# Redesigning a minibinder against a 3'-5' exonuclease

The target is a 3'-5' exonuclease from Fusobacteriaceae.

Target sequence: MKLLFIDTETGGTNEKENSLLSIALICWENKKNLDKAEFFVKEEEYNVTEIAMKINQLDLEIIKKIGLEKQEVVKKINEFIKKNFTNEKAILCGHNVNFDIKFLKELYSEVGKDYEEFISYRSLDTASIFRFFSIAGKFNGKEINSLDDAIKYFNLSFDNRHTAMGDIEKTVEVFNKLIDSSK

Starting binder: MRRPYFRMTIEELKEEIEELERAKKEYLEEAEREGYSPDDVEARTSYYEKWMSRLRSWLEEREEEERRRRRRQ

A model of the two together, with the target as the first chain:
């Protein structure tokens, strides 16, 4: 089964007000990253908070110069899905993925495109999977609620958590470890 | 593109995590008072958790670097 891992960087927590700044995608199947893409979103005027920009560390001046118009971002997302998910809608996967879905749906709405043409209404939230494994006793009595908890539990490196692509790669690493733990 | 890496100190990371915990708590209190939809509450609080998770990973990285430095001395 192929999954479309997604992570985003945003200017804040409200998809109706705050700017979507970057989108990272990984096409995943059978514990392999088959393809990946990262897009930066150009805005006429960015709506961001100081704390969001401190954490995402994106340079708005650079994004404004090299980012893609929203219509082009949606076009490239759909092209990535068509290329990698032949005859199937992509099932989004990620940590607390509903947040990313809300921003992505807002993007599609803003450009007048149908989100569900290529993206499934079904999604897979790795946060819920962490909770299930905790309940099933797979974490030796530890409660794993966040990606950093899982990184620590599996003794993975804490590096590469500075971008949407870095975070999504860490999410995939943890997901693969969960698969291995279920066997 | 990325701006150059802005490196927070251990103390700055701890302080920011505490501020985010406070912000999340205040949002939850507002959500209960104002009756925000559960879907919106889940999305917003998960974003605070995402931010704190990244900061905690940076904090772990900084603390490991400090432990390595002390061991070499």
């Amino acid at each position: 089964m192929k999954l479309l891992f997604i992570d985003t960087e945003t200017g804040g927590t409200n998809e109706k007000e705050n700017s979507l700044l970057s989108i990272a995608l990984i096409c995943w199947e059978n514990k392999k990253n088959l393809d990946k893409a990262e897009f930066f979103v150009k805005e006429e005027e960015y709506n961001v908070t100081e704390i969001a920009m401190k954490i995402n560390q994106l340079d708005l001046e650079i994004i404004k110069k090299i980012g893609l118009e929203k219509q082009e971002v949606v076009k490239k997302i759909n092209e990535f899905i068509k290329k990698n998910f032949t005859n199937e809608k992509a099932i989004l996967c990620g940590h607390n993925v509903n947040f990313d879905i809300k921003f992505l749906k807002e993007l599609y709405s803003e450009v007048g495109k149908d989100y569900e043409e290529f993206i499934s209404y079904r999604s897979l939230d790795t946060a819920s999977i962490f909770r299930f494994f905790s309940i099933a006793g797979k974490f030796n009595g530890k409660e794993i609620n966040s990606l950093d908890d899982a990184i620590k539990y599996f003794n993975l490196s804490f590096d590469n958590r500075h971008t949407a692509m870095g975070d999504i790669e860490k999410t995939v690493e943890v997901f693969n470890k969960l698969i291995d733990s279920s066997k | 593109m990325r701006r150059p890496y802005f490196r927070m100190t251990i103390e700055e990371l701890k302080e920011e995590i505490e501020e985010l915990e406070r912000a999340k708590k205040e949002y939850l209190e507002e959500a209960e008072r104002e009756g925000y939809s559960p879907d919106d509450v889940e999305a917003r609080t998960s974003y605070y958790e995402k931010w704190m998770s990244r900061l905690r990973s940076w904090l772990e990285e900084r603390e490991e670097e400090e432990r390595r430095r002390r061991r070499r001395q």

All structures here are computer models, and all effects on binding are predictions drawn from them, not measurements.

## D39L+R54L

D39L+R54L is predicted to weaken binding relative to the starting design, our first reference. Both substitutions put leucine in place of a charged residue on the binder's second helix. D39 forms a salt bridge with target K102, while R54 pairs with target E9 and D167 and hydrogen-bonds to the backbone of I55 and R161. The variant cannot be placed reliably on the target. Leucine can make none of these polar interactions, which is a plausible cause, though either substitution could be responsible.

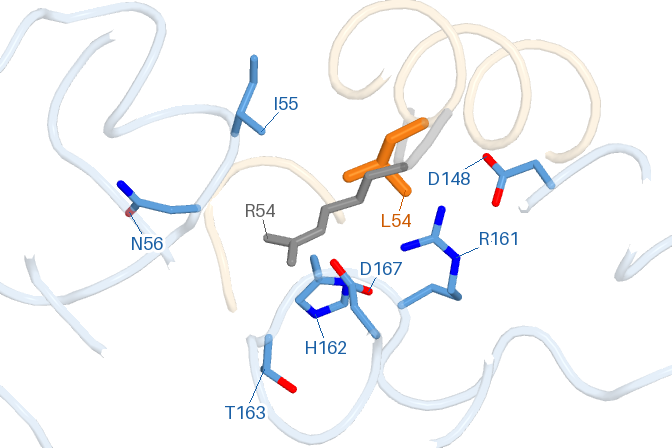
R54L near target I55, R161 and D167, with the old side chain in gray, the new one in orange and target residues in blue. Dashes in these pictures mark polar contacts in a single prediction; the text counts only contacts that most of the models share.

## R54E

The calculation strongly disfavors R54E, and the binding pose is uncertain. This time position 54 changes alone, from positive to negative. A glutamate in the arginine's place would face the target's acidic E9 and D167, so the likely explanation is that attraction turns into repulsion. The reference keeps R54.

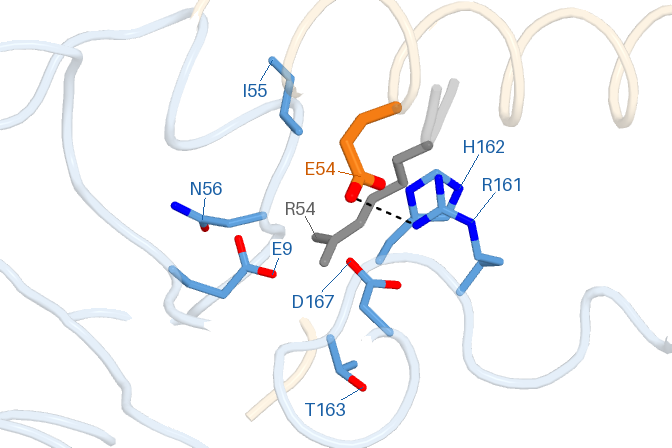
R54E with target E9, R161 and D167.

## S46G+E60I

S46G+E60I is predicted to strengthen binding substantially and becomes the reference. Both positions lie on the second helix. At 46, serine's contact with target N96 gives way to a hydrogen bond from the glycine backbone. At 60, isoleucine gives up glutamate's salt bridge with target K152 but stays against F158.

Removing a side chain may let the helix settle closer to N96, and a hydrophobic residue is a natural partner for a phenylalanine ring. Binder K50 also gains contact with N96, and R54 with target H162. How the benefit divides between the substitutions is unknown.

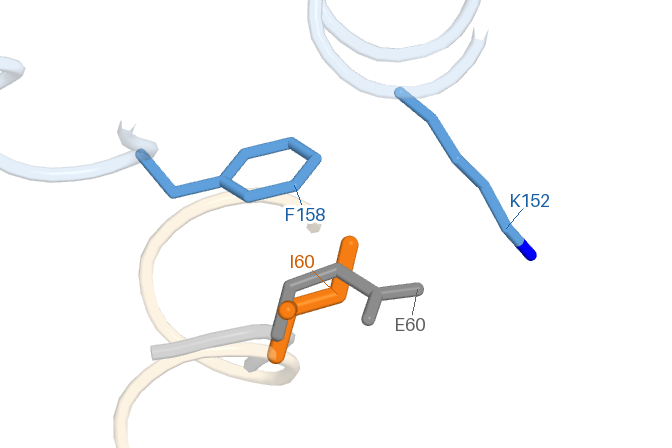
E60I beside target K152 and F158.

## F6I

F6I leaves predicted binding essentially unchanged, so the reference stays. Position 6, in the binder's N-terminal loop, hydrogen-bonds to target Q57 through its backbone. Isoleucine preserves that bond, as one might expect of an interaction that does not involve the ring.

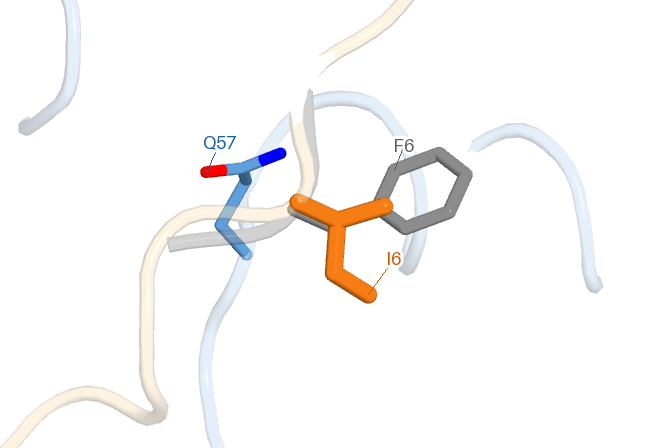
F6I next to target Q57.

## E16T

E16T is favored by the calculation and is carried forward. On the binder's first helix, glutamate touches target I51 and forms a salt bridge with K54. Threonine instead hydrogen-bonds to that lysine and rests against both it and target I55, while binder E19 picks up contact with I51.

A short side chain bearing a hydroxyl and a methyl may suit this partly polar, partly greasy patch. The explanation is tentative, since contacts also shift farther away, including loss of the bond between binder G46 and target N96.

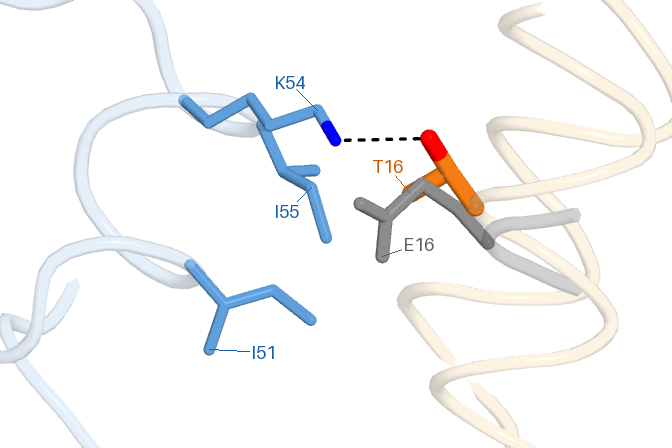
E16T among target I51, K54 and I55.

## S53N+E61L

Binding is predicted to be much weaker with S53N+E61L, and the pair is dropped. Binder S53, on the second helix, sits in a hydrogen-bond network with target D148 and R161. Asparagine loses that network and bonds to target H95 instead. Farther along, leucine at 61 keeps glutamate's contact with target F158 but cannot replace its hydrogen bond to H162.

Binder R56 also loses its salt bridge to D148, and W58 its bond to H162. The site may fit only a small polar residue at 53, but E61L could share the blame.

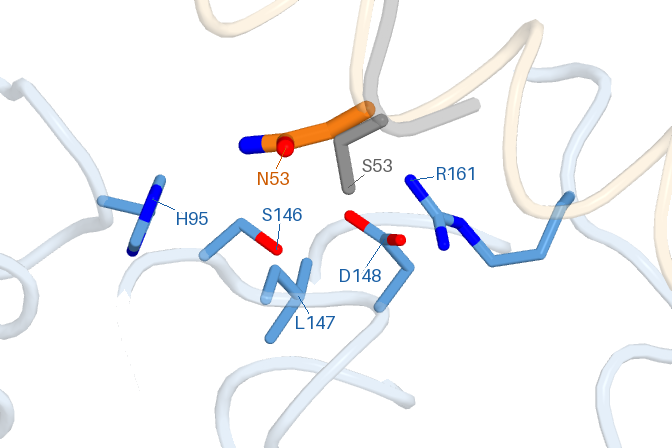
S53N with target H95, D148 and R161.

## Y47K+L55V

Y47K+L55V is predicted to strengthen binding, making it the new reference. Both substitutions are on the second helix. Tyrosine at 47 lies against target G12, T13 and F99, and lysine retains the T13 and F99 contacts, presumably using its hydrocarbon stem. Valine at 55 only grazes target I55, which leucine contacts more fully.

The gains appear nearby: binder A43 forms a backbone hydrogen bond to target N96 and meets F99, and K50 bonds to the backbone of target H95. Slimmer side chains may let the helix seat differently, and lysine may benefit from nearby acidic target residues, but neither substitution is tested alone.

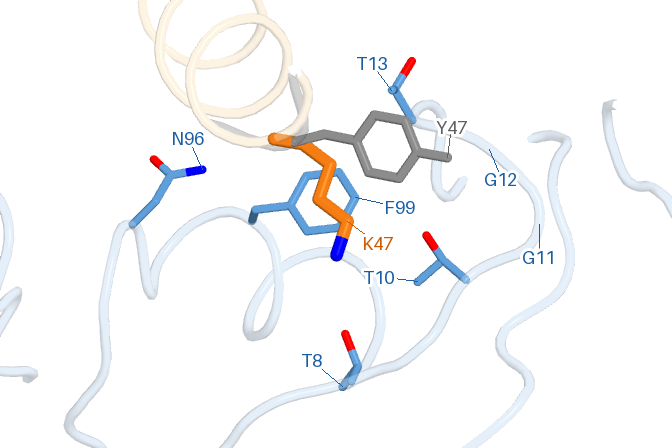
Y47K with target G12, T13, N96 and F99.

## E42D+R44H

The calculation is indifferent to E42D+R44H, and the reference stands. Position 42 on the second helix is peripheral, only brushing target N96 with either acid. R44 hydrogen-bonds to target N14 and the T13 backbone and forms a salt bridge with E15. Histidine gives up N14 but keeps the T13 bond, hydrogen-bonds to E15 and touches F99, which looks like an even trade.

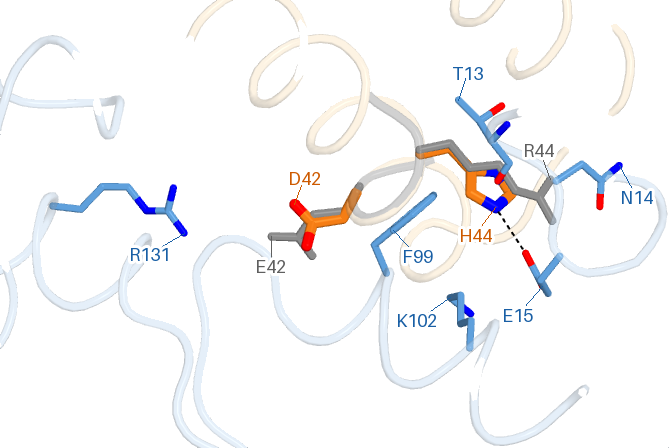
R44H and E42D with target T13, N14, E15, F99 and K102.

## Y48L

With Y48L, predicted binding stays about the same, and the substitution is not kept. Tyrosine and leucine both lean on target T13 from the second helix. This suggests that the contact needs neither an aromatic ring nor a hydroxyl.

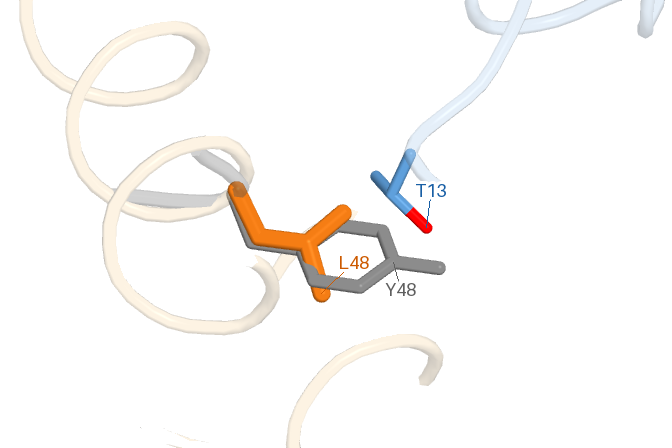
Y48L against target T13.

## F6D

F6D is neither favored nor disfavored, so phenylalanine stays. In the current reference, binder F6 both touches target Q57 and bonds to it through the backbone, whereas aspartate makes no lasting contact with the target. Losing these interactions at no apparent cost suggests that this loop position contributes little.

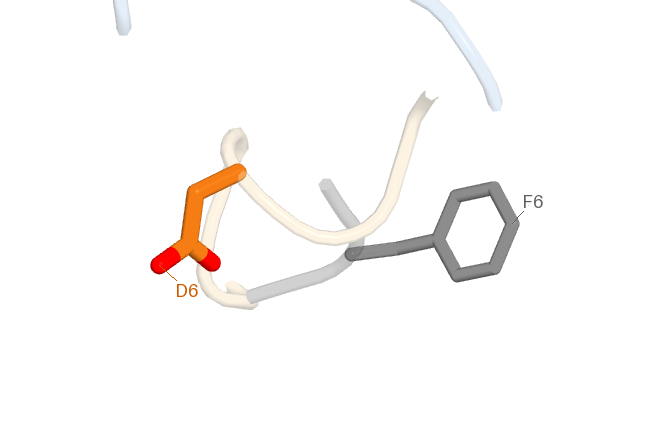
F6D, with the old binder overlaid on the new pose and no target residue near enough to draw.

## F6M+R54K

F6M+R54K makes no clear difference to predicted binding and is not adopted. Methionine at binder position 6 barely reaches target Q57. Lysine at binder position 54 keeps the salt bridge to target E9 and the contact with R161, but loses arginine's bridge to D167 and its hydrogen bonds to the target backbone.

Set beside the leucine and glutamate variants, this suggests that positive charge matters more at 54 than arginine's full network. A new hydrogen bond from binder E61 to target H162 may also offset some loss.

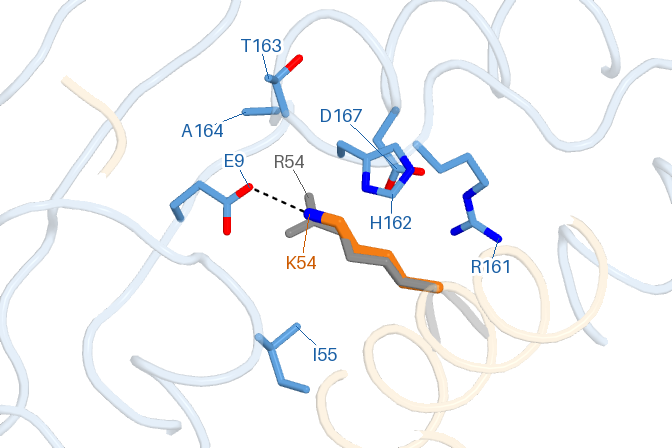
R54K with target E9, I55, R161, T163 and D167.

## F6E+D40E

F6E+D40E comes out level with the reference in the calculation and is set aside. Glutamate at 6, like aspartate, has no steady partner on the target. On the second helix, D40 forms a salt bridge with target K102 but also lies near the like-charged E15. The longer glutamate hardly touches K102 and no longer sits close to E15, so an attraction and a repulsion may be disappearing together.

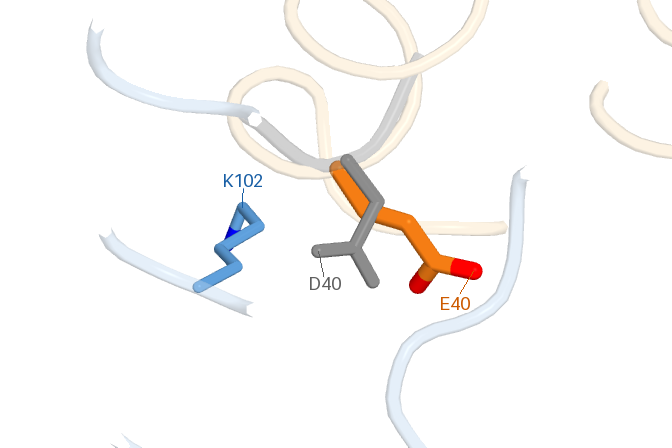
D40E near target K102.

## E19D+W58N

Predicted binding holds steady with E19D+W58N, leaving the reference in place. On the first helix, aspartate at 19 preserves the salt bridge with target K54 but loses contact with I51. On the second, asparagine at 58 retains tryptophan's hydrogen bond to the target R161 backbone while giving up its interactions with I55 and H162.

It is surprising that so large a side chain can go. The binder's N-terminal loop gains backbone hydrogen bonds with target Q57 and D59, which may compensate, but the contacts offer no firm explanation.

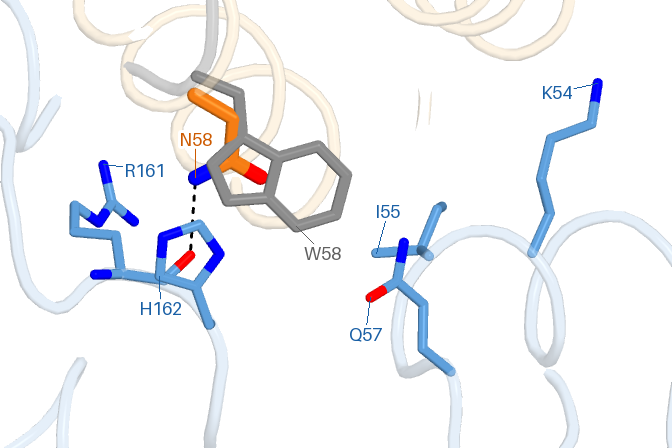
W58N with target I55, Q57, R161 and H162.

## R44H+S57T

R44H+S57T has little effect on predicted binding and is not carried forward. Histidine at binder position 44 again keeps the bond to the target T13 backbone, trades the E15 salt bridge for a hydrogen bond and swaps N14 for F99. Later in the same helix, threonine at 57 reproduces serine's contacts with target F158 and R161, including the hydrogen bond to R161. There seems to be room for the extra methyl group.

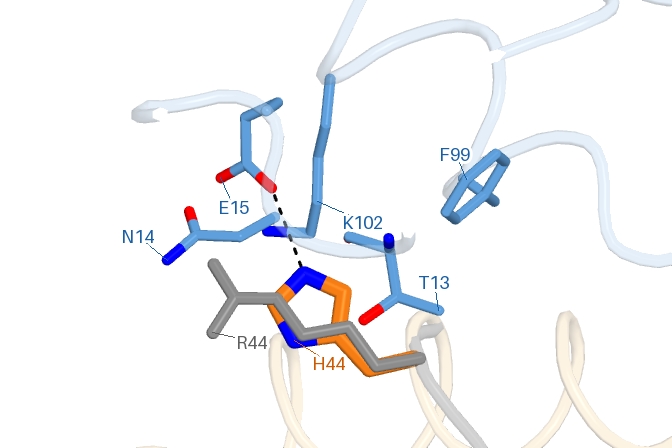
R44H with target T13, N14, E15 and F99.

## E19G+K50E

E19G+K50E is disfavored by the calculation, so the reference is retained. Binder K50, on the second helix, forms salt bridges with target D7 and D100 and hydrogen-bonds to the H95 backbone. Glutamate loses these bonds and puts a negative charge near D7. Glycine at 19 removes the salt bridge with target K54 and most of the contact with I51.

The charge reversal is an obvious suspect, echoing R54E. However, glycine also costs contacts and tends to destabilize helices, so both substitutions may contribute.

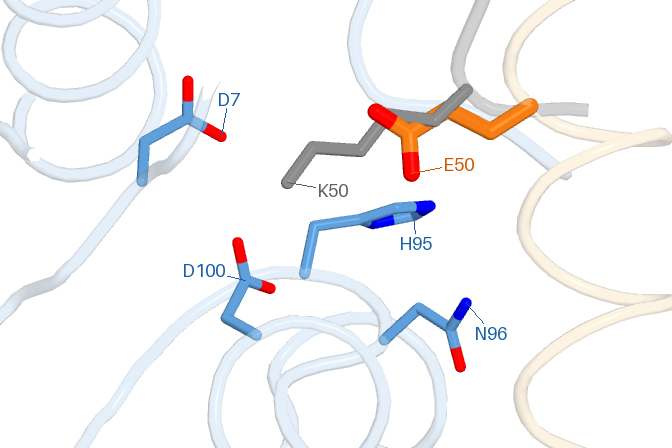
K50E with target D7, H95, N96 and D100.

## R3Q+I60Y

R3Q+I60Y is predicted to bind about as well as the reference and does not replace it. In the N-terminal loop, R3 hydrogen-bonds to the backbone of target Q57 and H162 and touches T163, whereas glutamine only skims Q57. Tyrosine at binder position 60 keeps the contact with target F158 and extends to D148 and K152. Either both substitutions matter little, or broader packing at 60 makes up for the lost loop bonds.

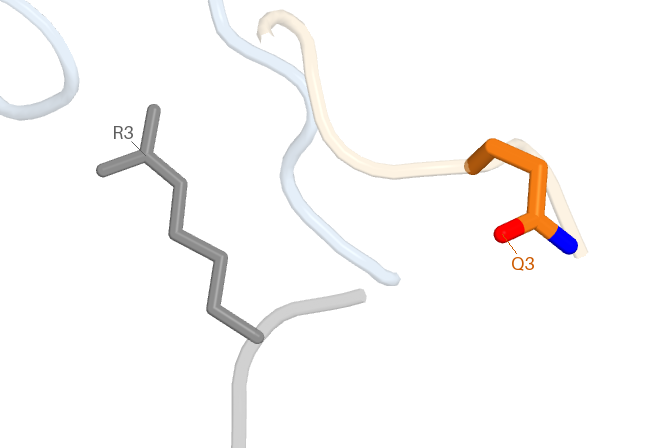
R3Q, with the old binder superimposed on the new pose and no target residue close enough to show.

## The final design

The best design carries E16T+S46G+Y47K+L55V+E60I. It is predicted to bind much more strongly than the starting binder, and its interface is modelled with confidence.

Final sequence: MRRPYFRMTIEELKETIEELERAKKEYLEEAEREGYSPDDVEARTGKYEKWMSRVRSWLIEREEEERRRRRRQ

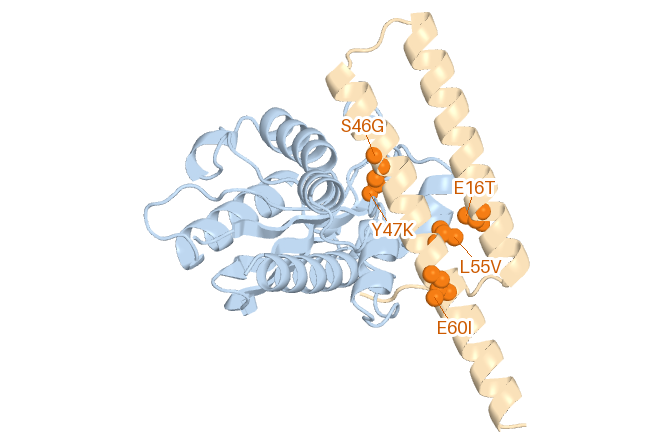
The final complex, with the target in pale blue, the binder in pale orange and the side chains that differ from the start as orange spheres.

## What this target wants from a binder

The predictions favor a helix that presents positive charge to the target's acidic residues. The clearest case is binder position 54, facing target E9 and D167, where arginine or lysine fits. Lysine at 50, facing D7 and D100, appears to play a similar role. Serine at 53 and glutamate at 61 are worth keeping for their contacts along the target's D148 to H162 stretch, although they were only changed together. Binder W51 lies against target G12, T13, A52 and I55, but its importance is untested.

Around this core, the calculation favors glycine at 46 paired with isoleucine at 60, near target N96 and F158 respectively, and lysine at 47 paired with valine at 55. Threonine at 16 is favored on its own, though it has no steady target contact in the final model. Position 6 accepts varied side chains, and 44, 48 and 57 tolerate the replacements tried.

Above all, the predictions argue against an acidic residue at 54. They also caution against leucine there, glutamate at 50 and asparagine at 53, each of which appears in a disfavored pair of substitutions.